# Antibody variants against a Microvirga BON domain-containing protein

The target, a BON domain-containing protein from Microvirga: MPDLHVLTSNQQPMDQDNNIVLTEVVRPGRGMEYTVTVSIDGTAIAVSGPFLTLDDAVDQANDQAKHYALDPIYFRREQA

The starting Fv (H: and L: mark its heavy and light chains, each numbered sequentially): VH: QVQLKESGPGLVAPSQSLSITCTVSGFSITYSAMSWIRQPPGKGLEWLGVIRFLDSTNYNSAFLSRLSISKDNSKSQVFLKMNSLQTDDTAIYYCVREKSRGLDVWGAGTTVTVSS VL: DVLMTQTPLSLPVSLGDQASISCRSSQSLVASNGDSILEWYLQKPGQSPQLLIYKASNRASGVPDRFSGSGSGTDFTLKINRVEAEDLGLYYCFQPLYVPQTFGGGTKLEIK

Folding the sequences together gives this model.
Amino acid sequence: MPDLHVLTSNQQPMDQDNNIVLTEVVRPGRGMEYTVTVSIDGTAIAVSGPFLTLDDAVDQANDQAKHYALDPIYFRREQA
Amino acid sequence: QVQLKESGPGLVAPSQSLSITCTVSGFSITYSAMSWIRQPPGKGLEWLGVIRFLDSTNYNSAFLSRLSISKDNSKSQVFLKMNSLQTDDTAIYYCVREKSRGLDVWGAGTTVTVSS
Amino acid sequence: DVLMTQTPLSLPVSLGDQASISCRSSQSLVASNGDSILEWYLQKPGQSPQLLIYKASNRASGVPDRFSGSGSGTDFTLKINRVEAEDLGLYYCFQPLYVPQTFGGGTKLEIK
């Protein structure tokens, strides 16, 4: 399991143009959902998910981080 | 190997509180989803709640505010607290690991009996 | 809450028979990604439950191929091709998609 670099509500990735962010989203009546967004040159080029569990989202994020040479994987909690 | 071990009080008087500790070995609970499930004698399984990364929780609303789930990642421990116990809270309480591919690891459970 | 209804409550079989257990949910178990989020568990006498099937039809690691799951949406079936003595016990369906996560009432597979 990679170390996820947690972003608080006011933080942004160190490289704002080239990053990978795993986002936790609260769904009413359904627990948590997760998405993985890859940004290259300031553009979101891939959005994966929703995933119902963090382990699936992390697996996807690991594969994409390796593919795009992105480090670290960021984690953001979307406000409920 | 991966193990989950529940430790609880055994016998509890009505109206008192229950505290159960799940001690985890073989993996880190920091990123894991950890669930509590119970089984009353001779009855089916009942989901109580789950705790996830950064203490994200969901609870079974049937228990209203009686349940609290917490964890200590550094001690590899997950905690269940239940207030205002009644006799129908008598059950085996299980600590369980939740994955996308199901509830893959279960503890052996700890029996809690609520009786005068 | 999602109600999970299993039938039958008791299923007596002879060893070598095919067994079929039904689970019906009060709401669709199709997630936004199209998967049917339905799991099956076996609880052998005196043991904790063990995972058999996830996402309606995928066998968990180590589960024999005589177990198969099928169905989608609200109607699901677990089949055991040739029942062995080690298959006896309580079977539960489970949905982890909605909160509260809910189990079916159970089906007892037993020898007749």

All structures here are computed, and each change's effect is inferred from a modelled interface, not measured.

## Tyrosine in place of H:Phe53, aspartate in place of H:Ser100

H:Phe53 rests against target Leu4, Val6, Leu54 and Phe75, its backbone hydrogen-bonded to Arg77, while H:Ser100 bonds to target Asp56. What happens with tyrosine and aspartate, respectively?

Prediction: The modelled interface improves, and this variant becomes the parent. H:Asp100 meets target Phe51 and Leu52 and hydrogen-bonds to the backbone of Leu52 and Thr53, which may outweigh the like charge of nearby Asp56. H:Tyr53 loses target Val6 and Arg77.

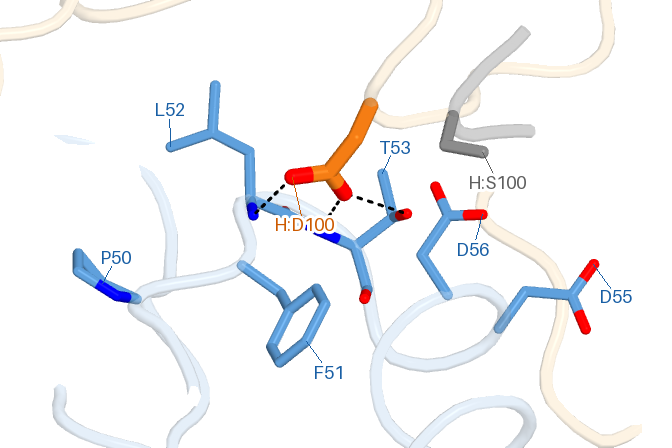
Aspartate (orange) in place of H:Ser100 (gray), with target residues (blue) including Leu52, Thr53 and Asp56. Each close-up shows one of several predicted models, with close polar atoms joined by dashes; the text goes by what most predictions agree on, which may be fewer bonds.

## Phenylalanine in place of H:Tyr53

H:Tyr53 touches target Leu4, Leu54 and Phe75. Does removing its hydroxyl matter?

Prediction: Phenylalanine is expected to help and is carried forward. Contact with target Val6 and the backbone bond to Arg77 return, suggesting that this hydrophobic patch prefers a nonpolar ring. The new parent differs from the start only by H:Asp100, which therefore accounts for the gain so far.

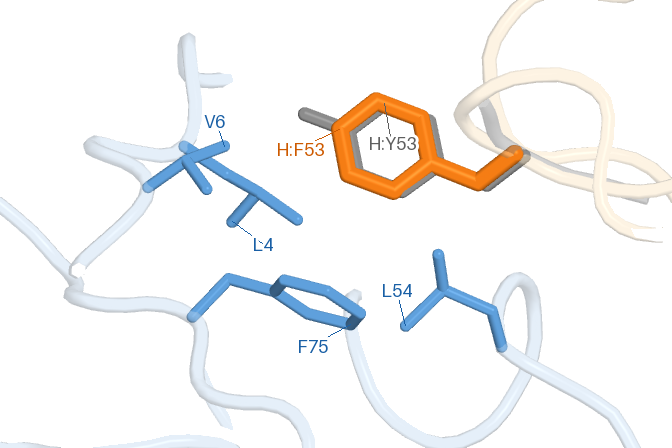
Phenylalanine in place of H:Tyr53, with target Leu4, Val6, Leu54 and Phe75.

## Aspartate in place of H:Arg52, arginine in place of L:Val30

H:Arg52 lies against target Met32, and L:Val30 grazes target Arg30. How do an aspartate at the first site and an arginine at the second fare?

Prediction: This is a far poorer predicted binder, with no reliable placement on the target. Aspartate may be too short to reach target Met32, or the new arginine may repel target Arg30.

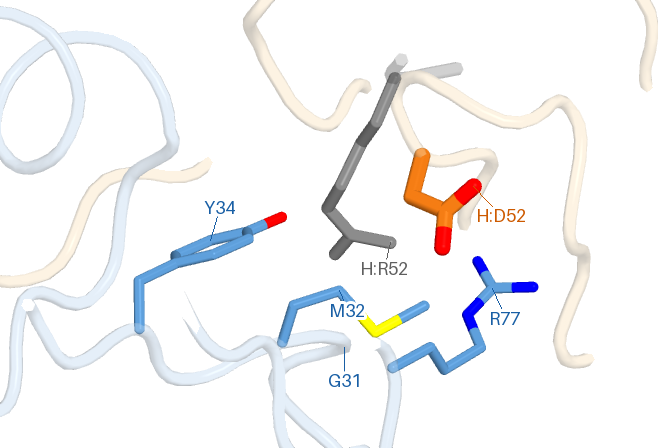
Aspartate in place of H:Arg52, with target Gly31, Met32, Tyr34 and Arg77.

## Isoleucine in place of L:Leu97, proline in place of L:Tyr98

Both CDR-L3 residues lean on target Arg30. L:Tyr98 also hydrogen-bonds to it, and L:Leu97 pairs backbones with target Gly31. What follows from isoleucine at L:97 and proline at L:98?

Prediction: The pair is expected to hurt. L:Ile97 keeps target Arg30 and reaches Leu52, but L:Pro98 only brushes Gly29, and the loop's backbone bonds to target Gly29 and Gly31 disappear. Either new residue could restrict the backbone enough to spoil that pairing.

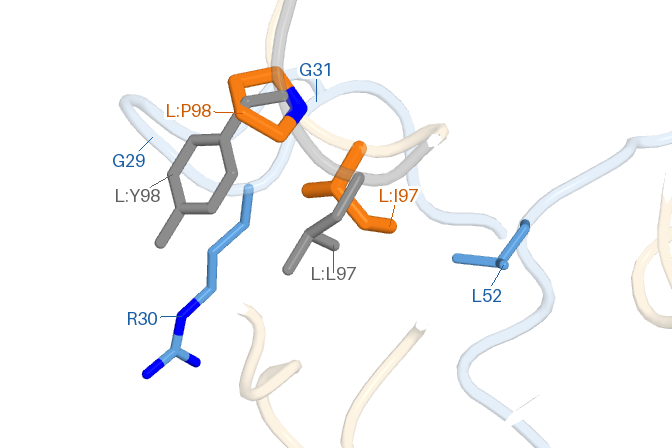
Isoleucine in place of L:Leu97 and proline in place of L:Tyr98, with target Gly29, Arg30, Gly31 and Leu52.

## Lysine in place of H:Asp100

H:Asp100 hydrogen-bonds to target Leu52 and Thr53 and sits near the acidic Asp56. What does reversing its charge with lysine do?

Prediction: The modelled interface deteriorates sharply, leaving no dependable docking arrangement. A carboxylate can accept hydrogen bonds from backbone amides and lysine's amine cannot, which probably matters more than any attraction to target Asp56.

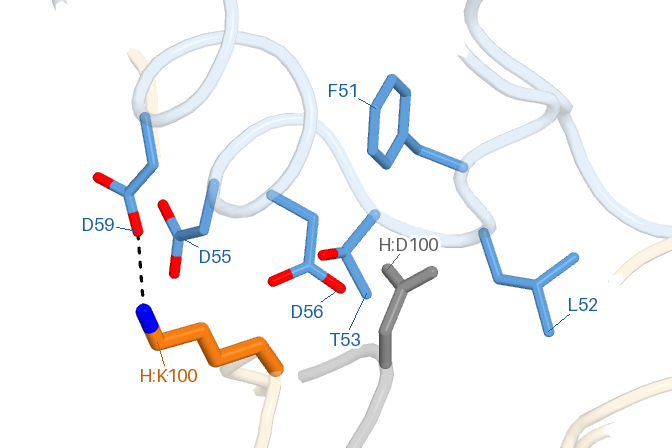
Lysine in place of H:Asp100, with target Leu52, Thr53, Asp55 and Asp56.

## Histidine in place of H:Lys99, tyrosine in place of H:Asp100, asparagine in place of L:Tyr98

H:Lys99 forms salt bridges with target Asp55 and Asp56, H:Asp100 bonds to target Leu52 and Thr53, and L:Tyr98 to target Arg30. What if they become histidine, tyrosine and asparagine?

Prediction: Expected binding falls steeply, and the complex cannot be modelled with confidence. Histidine, mostly neutral, would offer less to the acids, and tyrosine may crowd the target loop, but no single change can be blamed.

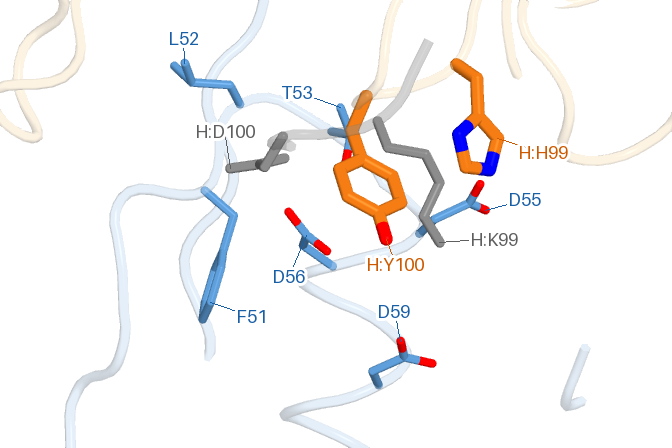
Histidine in place of H:Lys99 and tyrosine in place of H:Asp100, with target Leu52, Thr53, Asp55 and Asp56.

## Glutamate in place of L:Val30

L:Val30 lies just within reach of target Arg30. How does a negatively charged glutamate do here?

Prediction: The modelled interface holds about level, and the parent stays. Glutamate also only skims the arginine, forming no salt bridge. Elsewhere, H:Phe53 and H:Leu54 release target Arg77 at no evident cost.

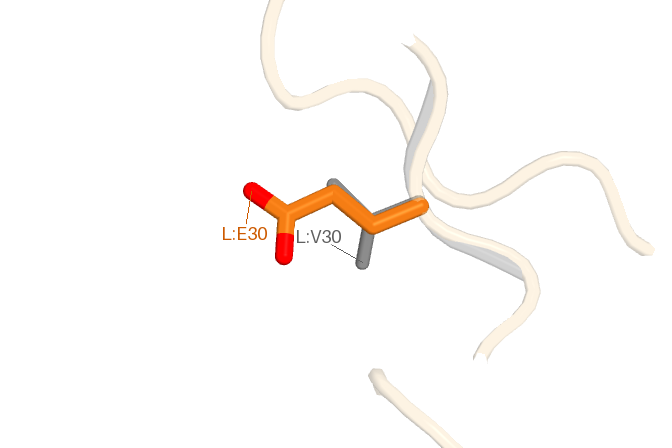
Glutamate in place of L:Val30, with no target residue near enough to draw.

## Glutamate in place of H:Ser56

H:Ser56, in CDR-H2, makes glancing contact with target Met32 and Arg77. What comes of the longer glutamate?

Prediction: Little difference is expected, and the change is not kept. H:Glu56 forms a salt bridge with target Arg77 but approaches target Glu24, while H:Phe53 and H:Leu54 lose that arginine. The gains and losses may cancel.

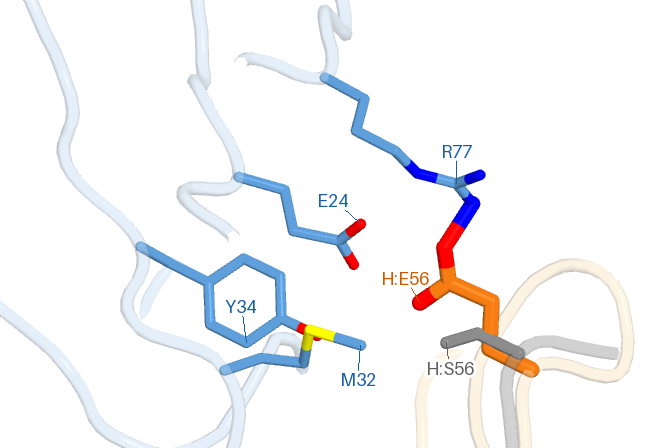
Glutamate in place of H:Ser56, with target Glu24, Met32, Tyr34 and Arg77.

## Serine in place of H:Glu98, leucine in place of L:Ala31, glutamate in place of L:Val99

H:Glu98 rests on target Thr53, L:Ala31 grazes target Arg30, and L:Val99 touches that arginine while pairing backbones with target Gly29. What do serine, leucine and glutamate do together?

Prediction: They give a better predicted binder, which becomes the parent. L:Leu31 settles against target Glu33, Pro50 and Leu52, and L:Glu99 adds target Gly31 to valine's contacts. H:Ser98 scarcely reaches target Thr53, and the CDR-H2 contacts with target Arg77 go, as does L:Tyr98's hydrogen bond. Leucine's added nonpolar contact is a plausible cause, though it is not isolated.

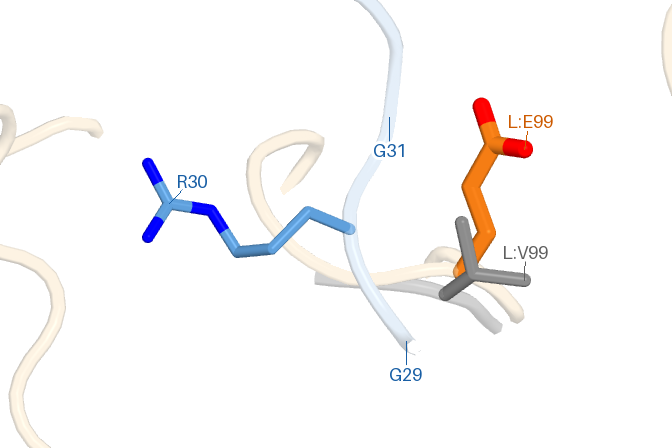
Glutamate in place of L:Val99, with target Gly29, Arg30 and Gly31.

## Glycine in place of L:Ser32

L:Ser32 brushes target Glu33 and Pro50. What happens when glycine removes its side chain?

Prediction: Modelled binding is much the same, and the parent keeps serine. Glycine makes no lasting target contact, so those light touches probably contribute little.

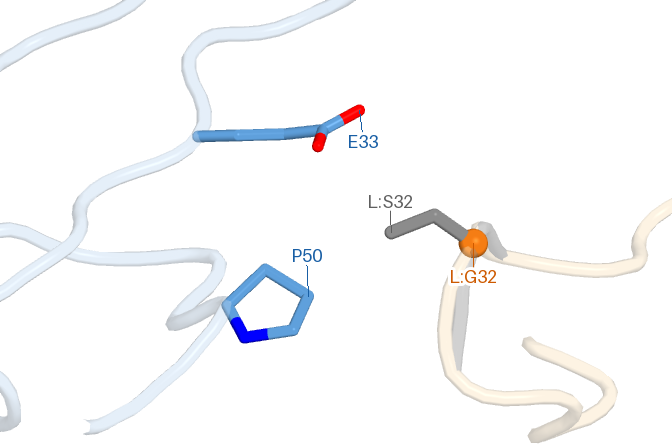
Glycine in place of L:Ser32, with target Glu33 and Pro50.

## Histidine in place of H:Lys99, valine in place of H:Asp100

H:Lys99 pairs with target Asp55 and Asp56, while H:Asp100 bonds to the adjoining target loop. How does CDR-H3 fare with histidine and valine?

Prediction: These changes are expected to hurt badly, and the Fv's position becomes uncertain. Valine's side chain cannot hydrogen-bond and histidine is rarely fully charged, so both polar attachments may weaken at once.

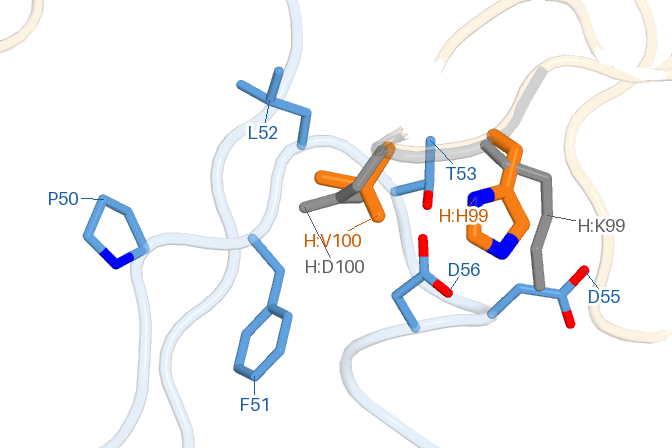
Histidine in place of H:Lys99 and valine in place of H:Asp100, overlaid on the parent's pose with target Leu52, Thr53, Asp55 and Asp56.

## Serine in place of H:Asp100

Besides hydrogen-bonding, H:Asp100 lies against target Phe51, Leu52 and Asp56. How does the original, uncharged serine do in this parent?

Prediction: The modelled interface deteriorates. Serine still bonds to the backbone of target Leu52 and Thr53, but the close packing is gone, and H:Ser32 loses its bond to target Asp55. Aspartate seems to supply fit as well as hydrogen bonds.

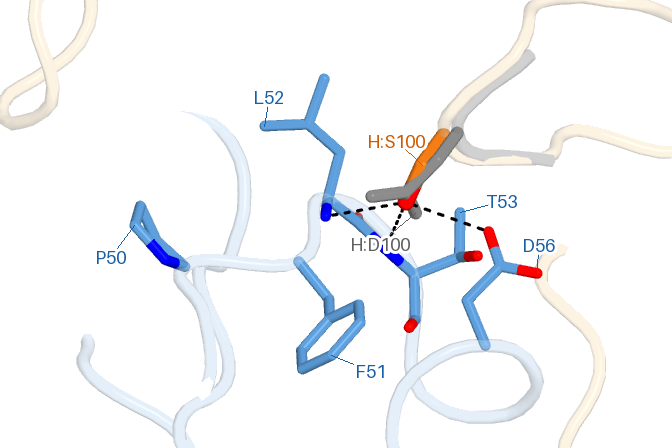
Serine in place of H:Asp100, with target Phe51, Leu52, Thr53 and Asp56.

## Methionine in place of H:Asp100

H:Asp100 both fits against and bonds to the target loop from Phe51 to Thr53. What about a flexible, nonpolar methionine?

Prediction: It makes a poorer predicted binder. Methionine retains the packing but gives up the side-chain hydrogen bonds to target Leu52 and Thr53. Taken with serine, this suggests that the site rewards both features together.

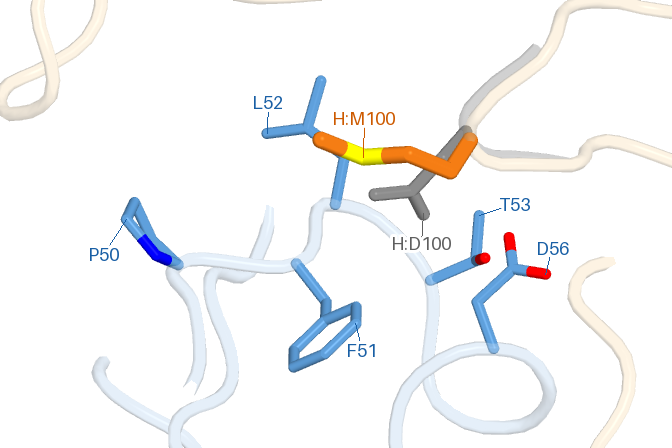
Methionine in place of H:Asp100, with target Phe51, Leu52, Thr53 and Asp56.

## Glycine in place of H:Ser98, alanine in place of L:Leu31

H:Ser98 skims target Thr53, and L:Leu31 covers target Glu33, Pro50 and Leu52. What is the effect of trimming them to glycine and alanine?

Prediction: The modelled interface deteriorates greatly. L:Ala31 has no stable target contact, although L:Ser32 gains a hydrogen bond to target Glu33. Lost leucine packing probably contributes, but earlier parents also carry this alanine, so glycine may add a cost by loosening CDR-H3.

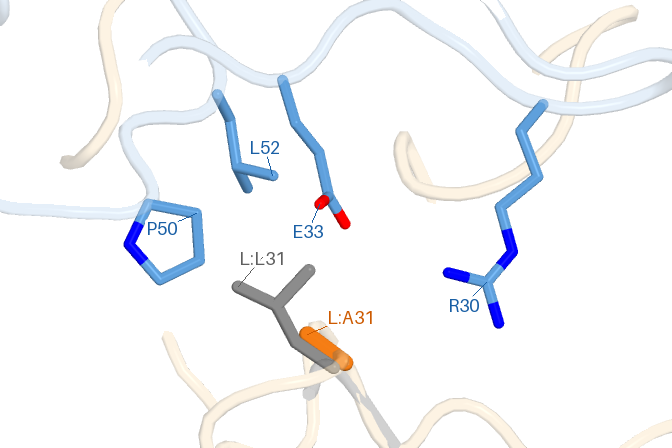
Alanine in place of L:Leu31, with target Arg30, Glu33, Pro50 and Leu52.

## Glutamate in place of H:Ser32

H:Ser32, in CDR-H1, hydrogen-bonds to target Asp55. How does glutamate compare?

Prediction: The change is expected to hurt. Glutamate presses against target Asp55 without that bond, and H:Lys99 loses its salt bridge to target Asp56. Repulsion between the carboxylates is the likely reason.

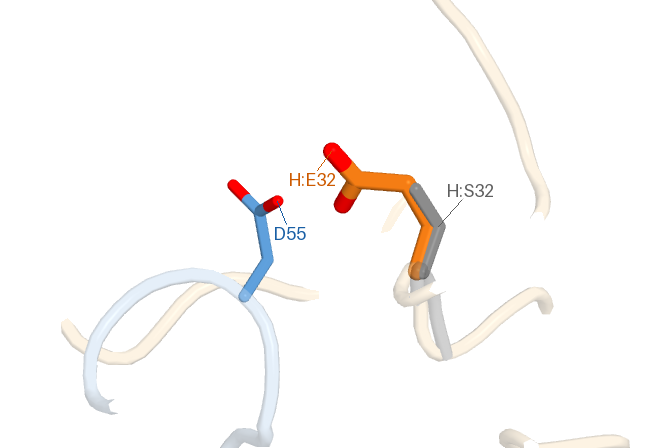
Glutamate in place of H:Ser32, with target Asp55.

## Asparagine in place of H:Arg101

H:Arg101 lightly touches target Asp56. Does a neutral asparagine alter matters?

Prediction: The variant is about equal to the parent and is not carried forward. Asparagine makes the same marginal contact, suggesting that the positive charge adds little here.

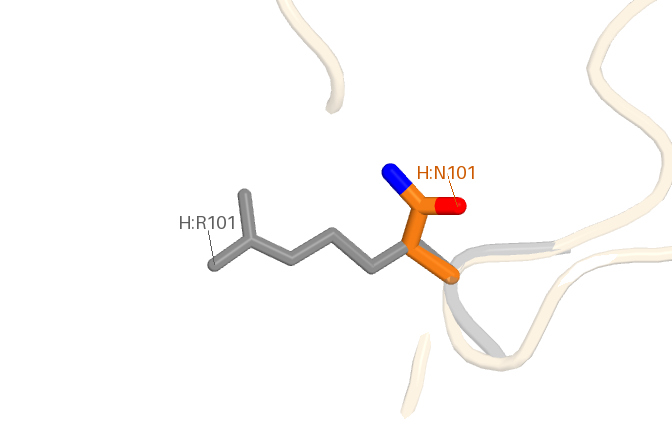
Asparagine in place of H:Arg101, with no target residue close enough to show.

## Phenylalanine in place of H:Leu54, isoleucine in place of H:Asp100

H:Leu54 sits on target Val6, and H:Asp100 bonds to target Leu52 and Thr53. What results from phenylalanine and isoleucine, respectively?

Prediction: Computed binding is far weaker, with no trustworthy arrangement of the complex. Isoleucine lacks aspartate's hydrogen-bonding group, a likely cost, although crowding by the new ring cannot be excluded.

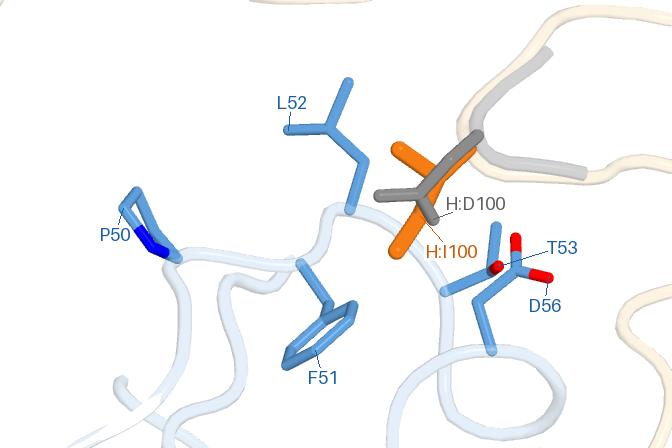
Isoleucine in place of H:Asp100, overlaid on the parent's pose with target Phe51, Leu52, Thr53 and Asp56.

## What the target asks of a binder

The best design overall, a far better predicted binder than the start, has a confidently modelled interface: VH: QVQLKESGPGLVAPSQSLSITCTVSGFSITYSAMSWIRQPPGKGLEWLGVIRFLDSTNYNSAFLSRLSISKDNSKSQVFLKMNSLQTDDTAIYYCVRSKDRGLDVWGAGTTVTVSS VL: DVLMTQTPLSLPVSLGDQASISCRSSQSLVLSNGDSILEWYLQKPGQSPQLLIYKASNRASGVPDRFSGSGSGTDFTLKINRVEAEDLGLYYCFQPLYEPQTFGGGTKLEIK

It carries serine in place of H:Glu98, aspartate in place of H:Ser100, leucine in place of L:Ala31 and glutamate in place of L:Val99.

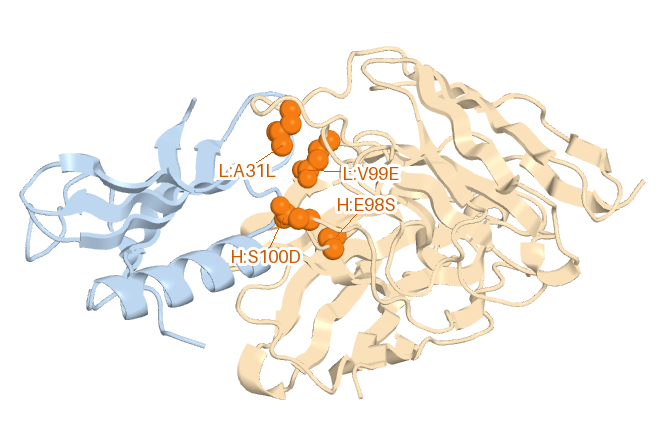
The final complex, with the target pale blue, the binder pale orange and side chains that differ from the start as orange spheres.

The predictions most clearly favor aspartate at H:100, where it both fits and hydrogen-bonds to the target loop from Phe51 to Thr53. Beside it, they favor a positive H:Lys99 facing target Asp55 and Asp56, and a small polar H:Ser32 facing Asp55. The target's hydrophobic patch of Leu4, Val6, Leu54 and Phe75 is covered by H:Tyr31, H:Phe53 and H:Leu54, with phenylalanine preferred over tyrosine at H:53.

Evidence from combined changes also favors a sizeable nonpolar L:Leu31 against target Pro50 and Leu52, a long H:Arg52 over target Met32, and a CDR-L3 that keeps L:Leu97 and L:Tyr98 on target Arg30 while pairing backbones with Gly29 and Gly31.

Altering the charge at L:30, H:56 or H:101 brings little predicted benefit. The predictions argue against replacing H:Asp100 or placing an acid at H:32 and, less certainly, against neutralizing H:Lys99, shrinking L:Leu31 or putting proline at L:98.